# Variants of a minibinder against an Actinomycetes flavoprotein domain-containing protein

The target was a flavoprotein domain-containing protein from Actinomycetes.

Target sequence: MAERVLYLVITAAGPAERIDVMIELARAEGWSVYCIASPSAVEHFLDLDAVRELTGHSVRTGYQGQGQPALPNADAVIVAPATYNTINKFALGIADTYVTTQLAELNGLGVPIVVLPFVNTGLAGNRSFQRSVEELRRSGVRVLLGEGEFEPHPPRTGDRAMATYPWKLALEAVSGS

Starting binder sequence: RPSLFSKDGRRVRMTAEELERFAADNGYVVRFFEDQNGDLWARLYDARTNERVGYLARASEDDGLYTIAID

A model of the two together, with the target as the first chain:
Amino acid sequence: MAERVLYLVITAAGPAERIDVMIELARAEGWSVYCIASPSAVEHFLDLDAVRELTGHSVRTGYQGQGQPALPNADAVIVAPATYNTINKFALGIADTYVTTQLAELNGLGVPIVVLPFVNTGLAGNRSFQRSVEELRRSGVRVLLGEGEFEPHPPRTGDRAMATYPWKLALEAVSGS
Amino acid sequence: RPSLFSKDGRRVRMTAEELERFAADNGYVVRFFEDQNGDLWARLYDARTNERVGYLARASEDDGLYTIAID
């Protein structure tokens, strides 16, 4: 039975502290999970050894190094949590980091991509951000933003939003692809 | 020295100042940071090894207190 490959792209927002929840959910559905993380997510939020233990694979933060195996082709991509910065860069086609380059390439190849944001209402209230979400949706990216999905919260009020972060919704979205 | 932090441990609430003192008294160093959404966090490091310890603590929106879980 061929294993389905999920790229879990992790950027620097509070839910990254509980990325184990997403990994466990995905593996329980039979996904082989490969984590790709921004430098800021690694610096502030992730426990790299714990992630490696859970997935069986080291977190990728850059291009293949000596002795590292190539990543298998992705069957689907989840970006969770996705920051304001990552969403805007992705929508603009900016490929200035390993993470943003991977997203740009995967979207261009037509790989299903689901974005689960974690942004406050101040950030989400920017017209430029709203345009970024519209552009991603137009390109075929599923952005789980709005009523019944991820709903932005006021600045400095992230406790409940992190506790109820809808990891399962993102997994359902890629499983229905 | 055993870890004093666990996701399933007893929850204790501290000011930033109390957390710094608690950390110092127990051989830890605390580092505070603000994330992109304005939330305030604290991460502890073993003072001897400089390795990260436990999970992140976050300041409550209501009173600014950090909640840490202690075994």

All structures and binding effects described here were predicted by computation rather than measured in a laboratory.

## Step 1: Y45R+R52P

With Y45R+R52P in place, predicted binding was far stronger than for the starting design, and this variant became the incumbent. Binder Tyr45, on strand 3, had made no consistent contact, whereas Arg45 formed a salt bridge with target Glu43 and hydrogen-bonded to its backbone. In a binder loop, Pro52 gave up the hydrogen bond from Arg52 to the backbone of target Leu46. The new charge pair plausibly explained the gain, but neither mutation was tested alone.

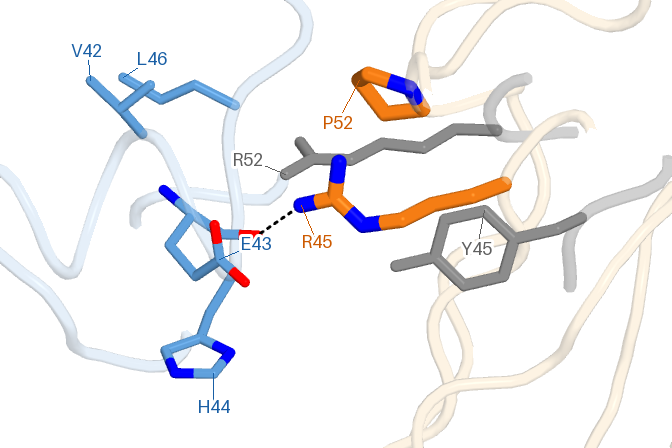
Y45R+R52P near target Glu43 and Leu46, with old side chains in gray, new ones in orange and target residues in blue. Here and below, any dashes link polar atoms that lie close in one sampled model; the text counts only contacts that most of the models share.

## Step 2: R58E

There was reason to expect that R58E left binding about the same, and the incumbent was kept. Binder Arg58, on strand 4, had lain against target Asp159 and Met162, forming a salt bridge with the former. Glu58 hydrogen-bonded to the Asp159 backbone but brought like charges together. New salt bridges from binder Glu61 and Asp62 to target Arg160 may have offset that cost.

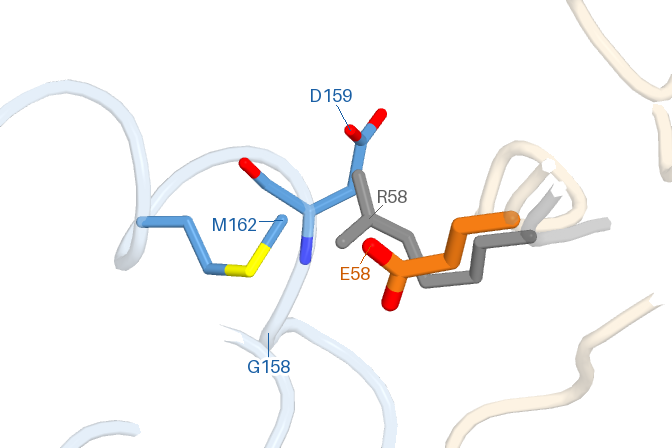
R58E beside target Gly158, Asp159 and Met162.

## Step 3: E61Q

In the modelled complex, E61Q was roughly affinity-neutral and was not adopted. Like the glutamate before it, binder loop residue Gln61 rested against target Thr157, and it added packing and a hydrogen bond from its own backbone to target Asp159. Binder Trp41 and Arg58 also gained contacts with target Glu17. These additions brought no evident benefit, and the charge at position 61 appeared dispensable.

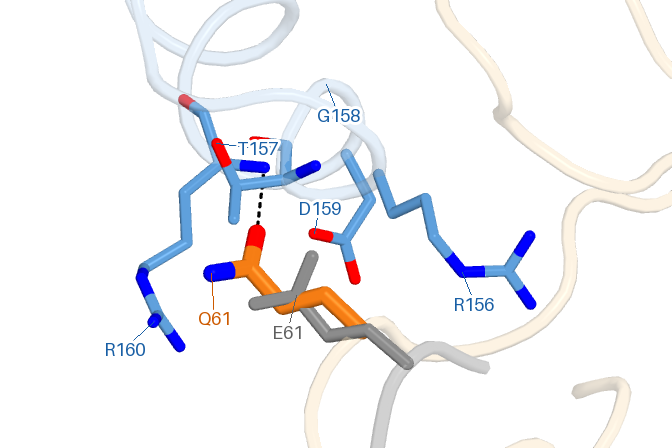
E61Q alongside target residues Arg156 to Arg160.

## Step 4: E61P

Compared with the incumbent, E61P ranked worse in predicted binding and was dropped. Binder Pro61 lost the contact with target Thr157 and only grazed Arg156. Elsewhere, binder Arg43 lost hydrogen bonds to the backbone of target Val42 and Glu43, and binder Arg45 lost its salt bridge. Proline restricts the backbone and lacks an amide hydrogen, so it may have altered how the binder sat.

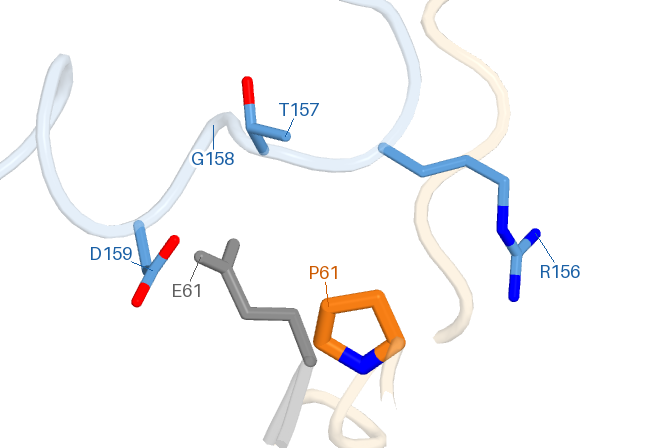
E61P near target Arg156 and Thr157.

## Step 5: L4A+E34S+D35L+D39V

The L4A+E34S+D35L+D39V variant was predicted to bind far less avidly than the incumbent. It could not be placed reliably on the target, so only the earlier contacts were informative. Binder Leu4 had touched target Leu46 and Asp47, while binder Asp35 had been marginal. Binder Glu34 and Asp39 had engaged target Arg156 through a salt bridge and packing, respectively. Removing both acids beside that arginine was one possible cause.

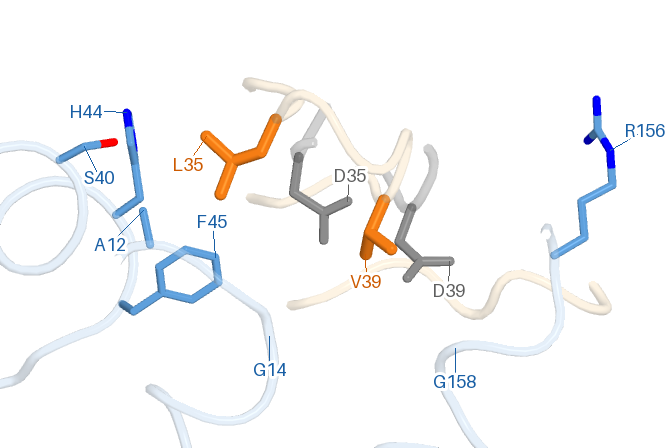
D35L+D39V with target Gly14, Phe45 and Arg156.

## Step 6: L4E+F33R

With L4E+F33R in place, computed binding was far weaker than for the incumbent. Binder Glu4 lost the leucine's contacts with target Leu46 and Asp47, perhaps repelled by the aspartate. On strand 2, binder Phe33 had nestled against target His44 and Phe45. Arg33 still touched His44 and hydrogen-bonded to it, but no longer engaged Phe45. Both mutations put charge where nonpolar side chains had packed, and their effects could not be separated.

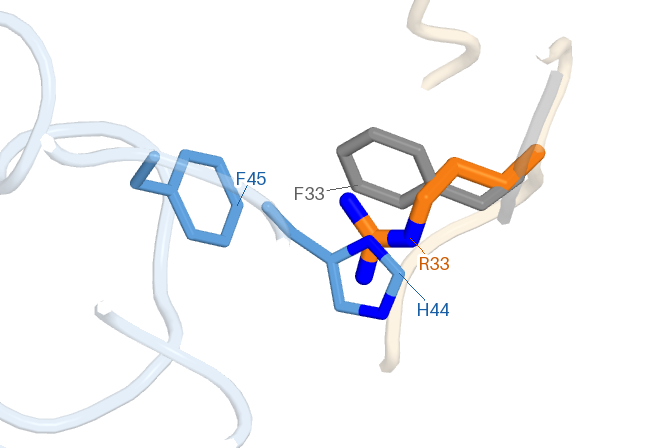
F33R beside target His44 and Phe45.

## Step 7: L4I+R31Y+F33D+N37I

There was reason to expect that L4I+R31Y+F33D+N37I made binding far weaker, and no dependable binding geometry emerged. Although L4I was conservative, the other mutations removed the Phe33 ring, the salt bridge from binder Arg31 to target Glu43, and the amide of binder Asn37. That amide had hydrogen-bonded to the backbone of target Phe118 and Asn120, which an isoleucine side chain cannot do.

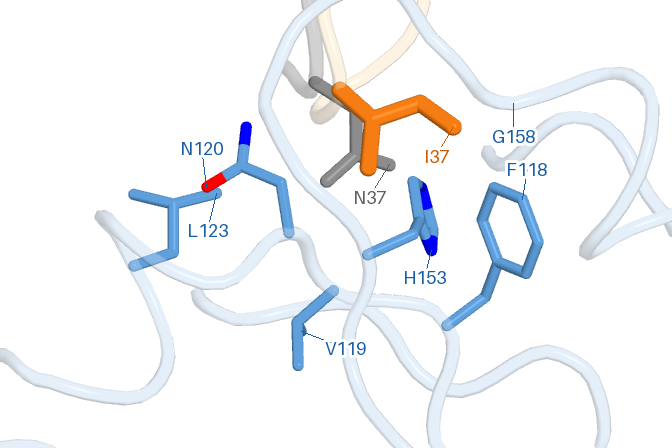
N37I near target Phe118, Val119 and Asn120, with the variant superimposed on the incumbent's pose.

## Step 8: F5K+R31K+F33D+D35N

For the complex, F5K+R31K+F33D+D35N was predicted to be strongly affinity-reducing, and the binder's position was uncertain. Binder loop residue Phe5 had occupied a largely nonpolar patch formed by target helix residues Ile19, Asp20, Ala50, Val51 and Leu54. Replacing both this ring and binder Phe33 with charged groups probably cost more than the milder R31K and D35N, though none was isolated.

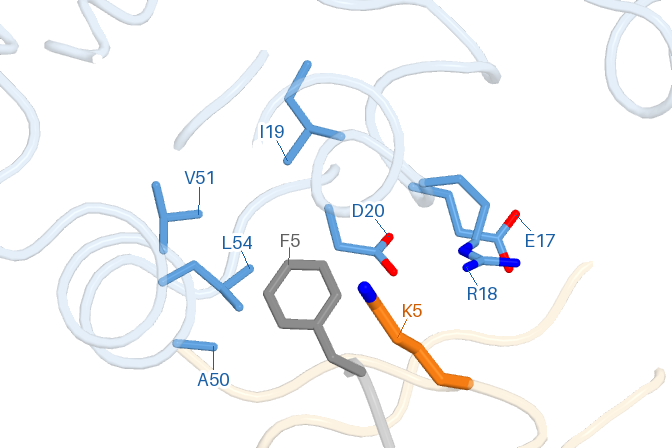
F5K near target Ile19, Val51 and Leu54, with the variant superimposed on the incumbent's pose.

## Step 9: F5M+F33H+D39R+R45P

Against the incumbent, F5M+F33H+D39R+R45P ranked far worse in predicted binding and yielded no trustworthy pose. Besides replacing both interface phenylalanines, it put a positive charge where binder Asp39 had adjoined target Arg156. Binder Pro45 removed the side chain paired with target Glu43 and may have distorted strand 3. Any of these could have contributed.

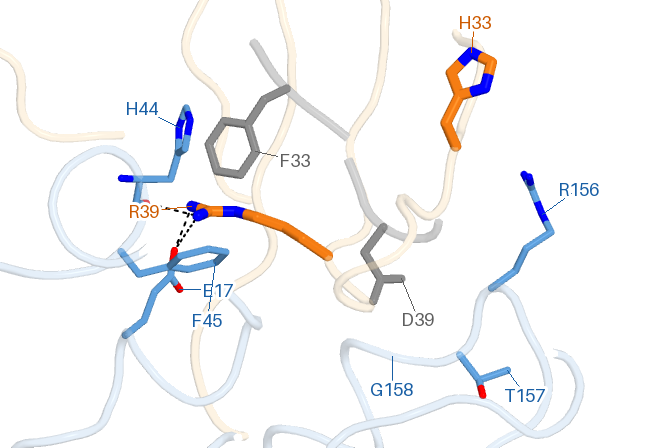
F33H+D39R with target His44, Phe45 and Arg156.

## Step 10: F32W+E61P

The F32W+E61P variant was expected to bind less avidly than the incumbent. Neither phenylalanine nor tryptophan at binder position 32 engaged the target consistently. Binder Pro61 leaned on target Arg156, whereas Glu61 had met target Thr157. The decline matched the direction seen with E61P alone, so the proline may have been sufficient to explain it.

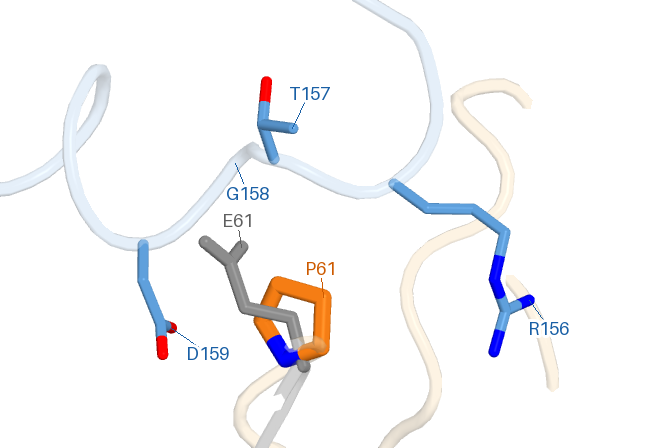
E61P alongside target residues Arg156 to Asp159.

## Step 11: F5Y+N26R+R58T+E61I

With F5Y+N26R+R58T+E61I in place, predicted binding was stronger, and this variant became the incumbent. Binder Tyr5 kept most of the phenylalanine's packing and added a hydrogen bond to the backbone of target Asp47, as suits a ring with a polar tip. Binder Thr58 touched target Asp159 without the former salt bridge, binder Ile61 lay against target Arg156, and Arg26, in the binder's helix, made no lasting contact.

Hydrogen bonds also appeared from binder Leu4, Gln36 and Arg43 to target Asp47, Asn85 and His44, respectively, although Arg43 lost those to target Val42 and Glu43. No single mutation could be credited.

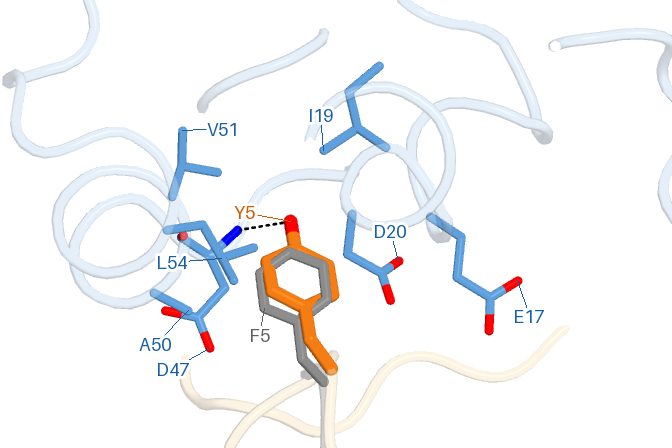
F5Y among target Ile19, Asp20, Asp47, Ala50 and Val51.

## Step 12: K7L+E34W

There was reason to expect that K7L+E34W made binding weaker than for the new incumbent. Binder Lys7 had formed a salt bridge with target Glu24, and binder Glu34 with target Arg156. Leu7 found no regular partner and Trp34 only brushed the arginine, suggesting that nonpolar bulk was a poor substitute for complementary charge. Binder Tyr5, Gln36 and Asp39 also lost hydrogen bonds to the target backbone.

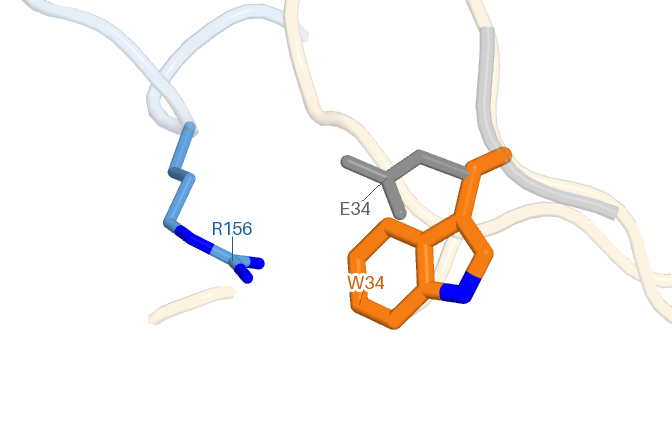
E34W beside target Arg156.

## Step 13: S3L+Y5A+F33H+Q36S

In the modelled complex, S3L+Y5A+F33H+Q36S was a strongly affinity-reducing change. Binder Ala5 lost the tyrosine's contacts, and binder Ser36, shorter than glutamine, lost the hydrogen bonds to the backbone of target Tyr84 and Asn85. Binder His33 engaged target His44 but not Phe45, while binder position 3 stayed peripheral. Lost aromatic packing was a likely contributor.

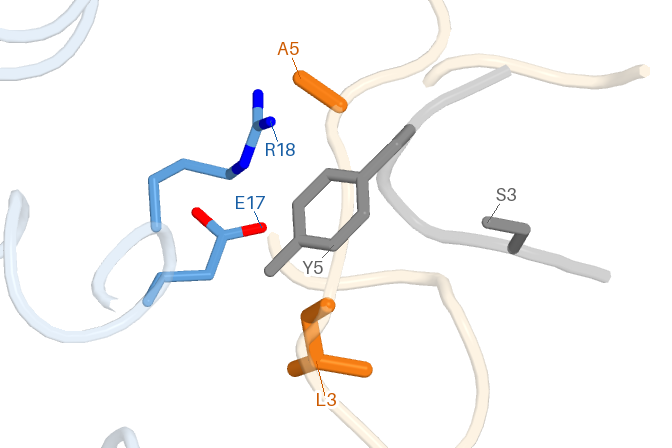
S3L+Y5A near target Glu17 and Arg18, with the incumbent superimposed on the variant's pose.

## Step 14: D39Q

Relative to the incumbent, D39Q ranked worse in computed binding. Binder Asp39, on strand 3, had lain against target Arg156 and hydrogen-bonded to the backbone of Thr157 and Gly158. Gln39 bonded instead to target Gly158 and Asp159 and left the arginine, while binder Gln36 lost its bonds to target Tyr84 and Asn85. This single mutation suggested that a short, acidic side chain fitted the site better than a longer, neutral one.

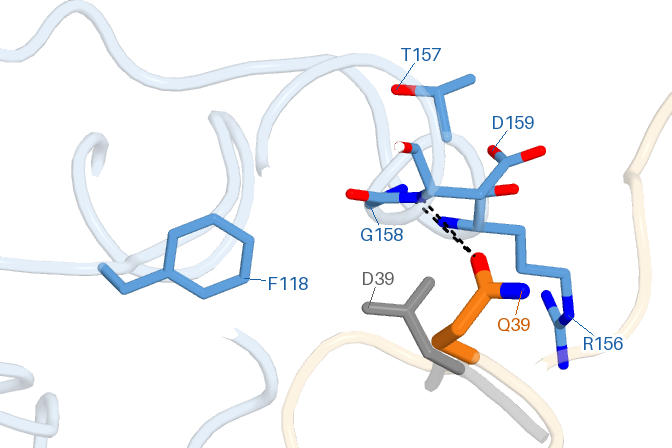
D39Q alongside target residues Arg156 to Asp159.

## Step 15: G38F+P52Y

The G38F+P52Y variant was predicted to bind less avidly than the incumbent. Binder Phe38 made fuller contact with target Arg156 than glycine had, binder Tyr52 skimmed target Leu46 and Asp47, and binder Arg43 gained interactions. The contacts therefore did not explain the decline. Position 38 may favor a backbone shape that glycine adopts more easily.

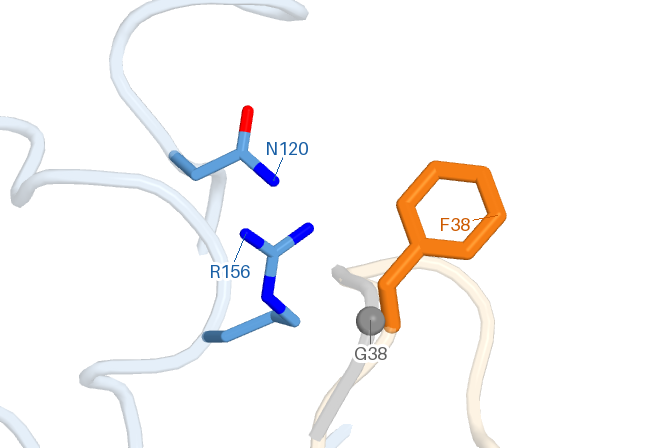
G38F near target Asn120 and Arg156.

## Step 16: D35I+L40Y+P52Y+L56I

With D35I+L40Y+P52Y+L56I in place, predicted binding was far weaker than for the incumbent, and the complex was poorly defined. Of the binder residues replaced, only Leu56 on strand 4 had made substantial contact, with target Glu17 and Phe45. Altered branching there, or a disturbed binder sheet, might have been responsible, but the contacts did not settle the cause.

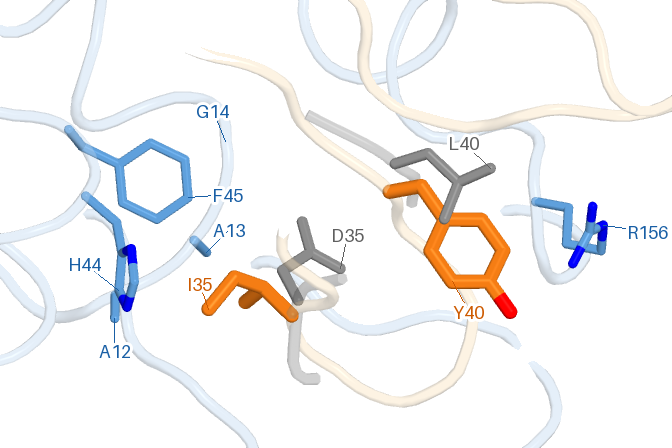
D35I+L40Y with target Gly14, Phe45 and Arg156.

## Step 17: S3H+Q36V+N37L+R45G

There was reason to expect that S3H+Q36V+N37L+R45G made binding far weaker, and no reliable placement was obtained. Binder Ser3 had been marginal, but the side chains of binder Gln36, Asn37 and Arg45 had all hydrogen-bonded to the target backbone. Valine, leucine and glycine offer no equivalent groups, which probably accounted for much of the loss.

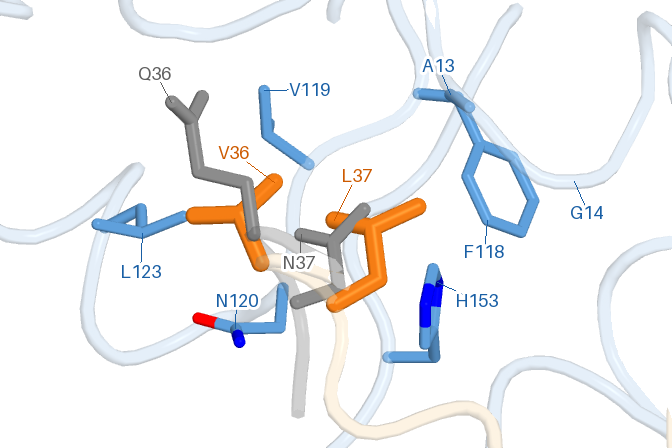
Q36V+N37L near target Phe118, Asn120 and Leu123, with the variant superimposed on the incumbent's pose.

## Step 18: G9R

For the complex, G9R was predicted to be affinity-enhancing, and the variant became the incumbent. Neither glycine nor arginine at this binder loop position touched the target consistently, and binder Thr58 lost its contact with target Asp159, so the contacts did not explain the gain. A less flexible loop or longer-range attraction to acidic target residues remained untested possibilities.

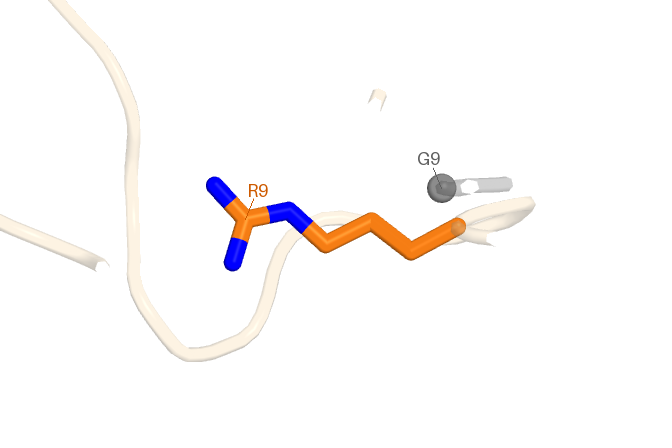
G9R, with no target residue near enough to be drawn.

## The highest-ranked design

The best design carried F5Y+G9R+N26R+Y45R+R52P+R58T+E61I, accumulated in steps 1, 11 and 18. It ranked far above the start in predicted binding, and its interface was modelled with confidence.

Final binder sequence: RPSLYSKDRRRVRMTAEELERFAADRGYVVRFFEDQNGDLWARLRDARTNEPVGYLATASIDDGLYTIAID

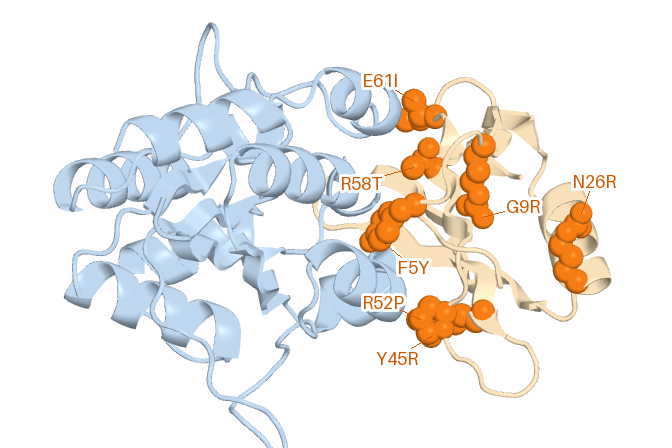
The final complex, with the target in pale blue, the binder in pale orange and side chains that differ from the start as orange spheres.

## What the predictions favored against this target

The predictions favored aromatic rings at two binder positions: tyrosine or phenylalanine at 5, against the target patch around Ile19 and Val51, and phenylalanine at 33, against target His44 and Phe45. Binder Leu4, Trp41 and Leu56 supplied further packing, although Trp41 was never varied.

The preferred polar side chains often reached the target backbone: binder Gln36 at target Tyr84 and Asn85, binder Asn37 at target Phe118 and Asn120, and binder Asp39 at target Thr157 and Gly158. Binder Arg43 and Arg45 did likewise along the target stretch from Glu43 to Leu46. Complementary charges paired binder Lys7 with target Glu24 and binder Glu34 with target Arg156. Binder positions 58 and 61 were more tolerant, and arginine was favored over glycine at 9 for unexplained reasons.

In the binder, the predictions disfavored charged or small replacements for the contacting rings, nonpolar replacements for the hydrogen-bonding and salt-bridging residues, glutamine at 39 and proline at 61. Only the last two were tested singly; the others were inferred from combined mutations.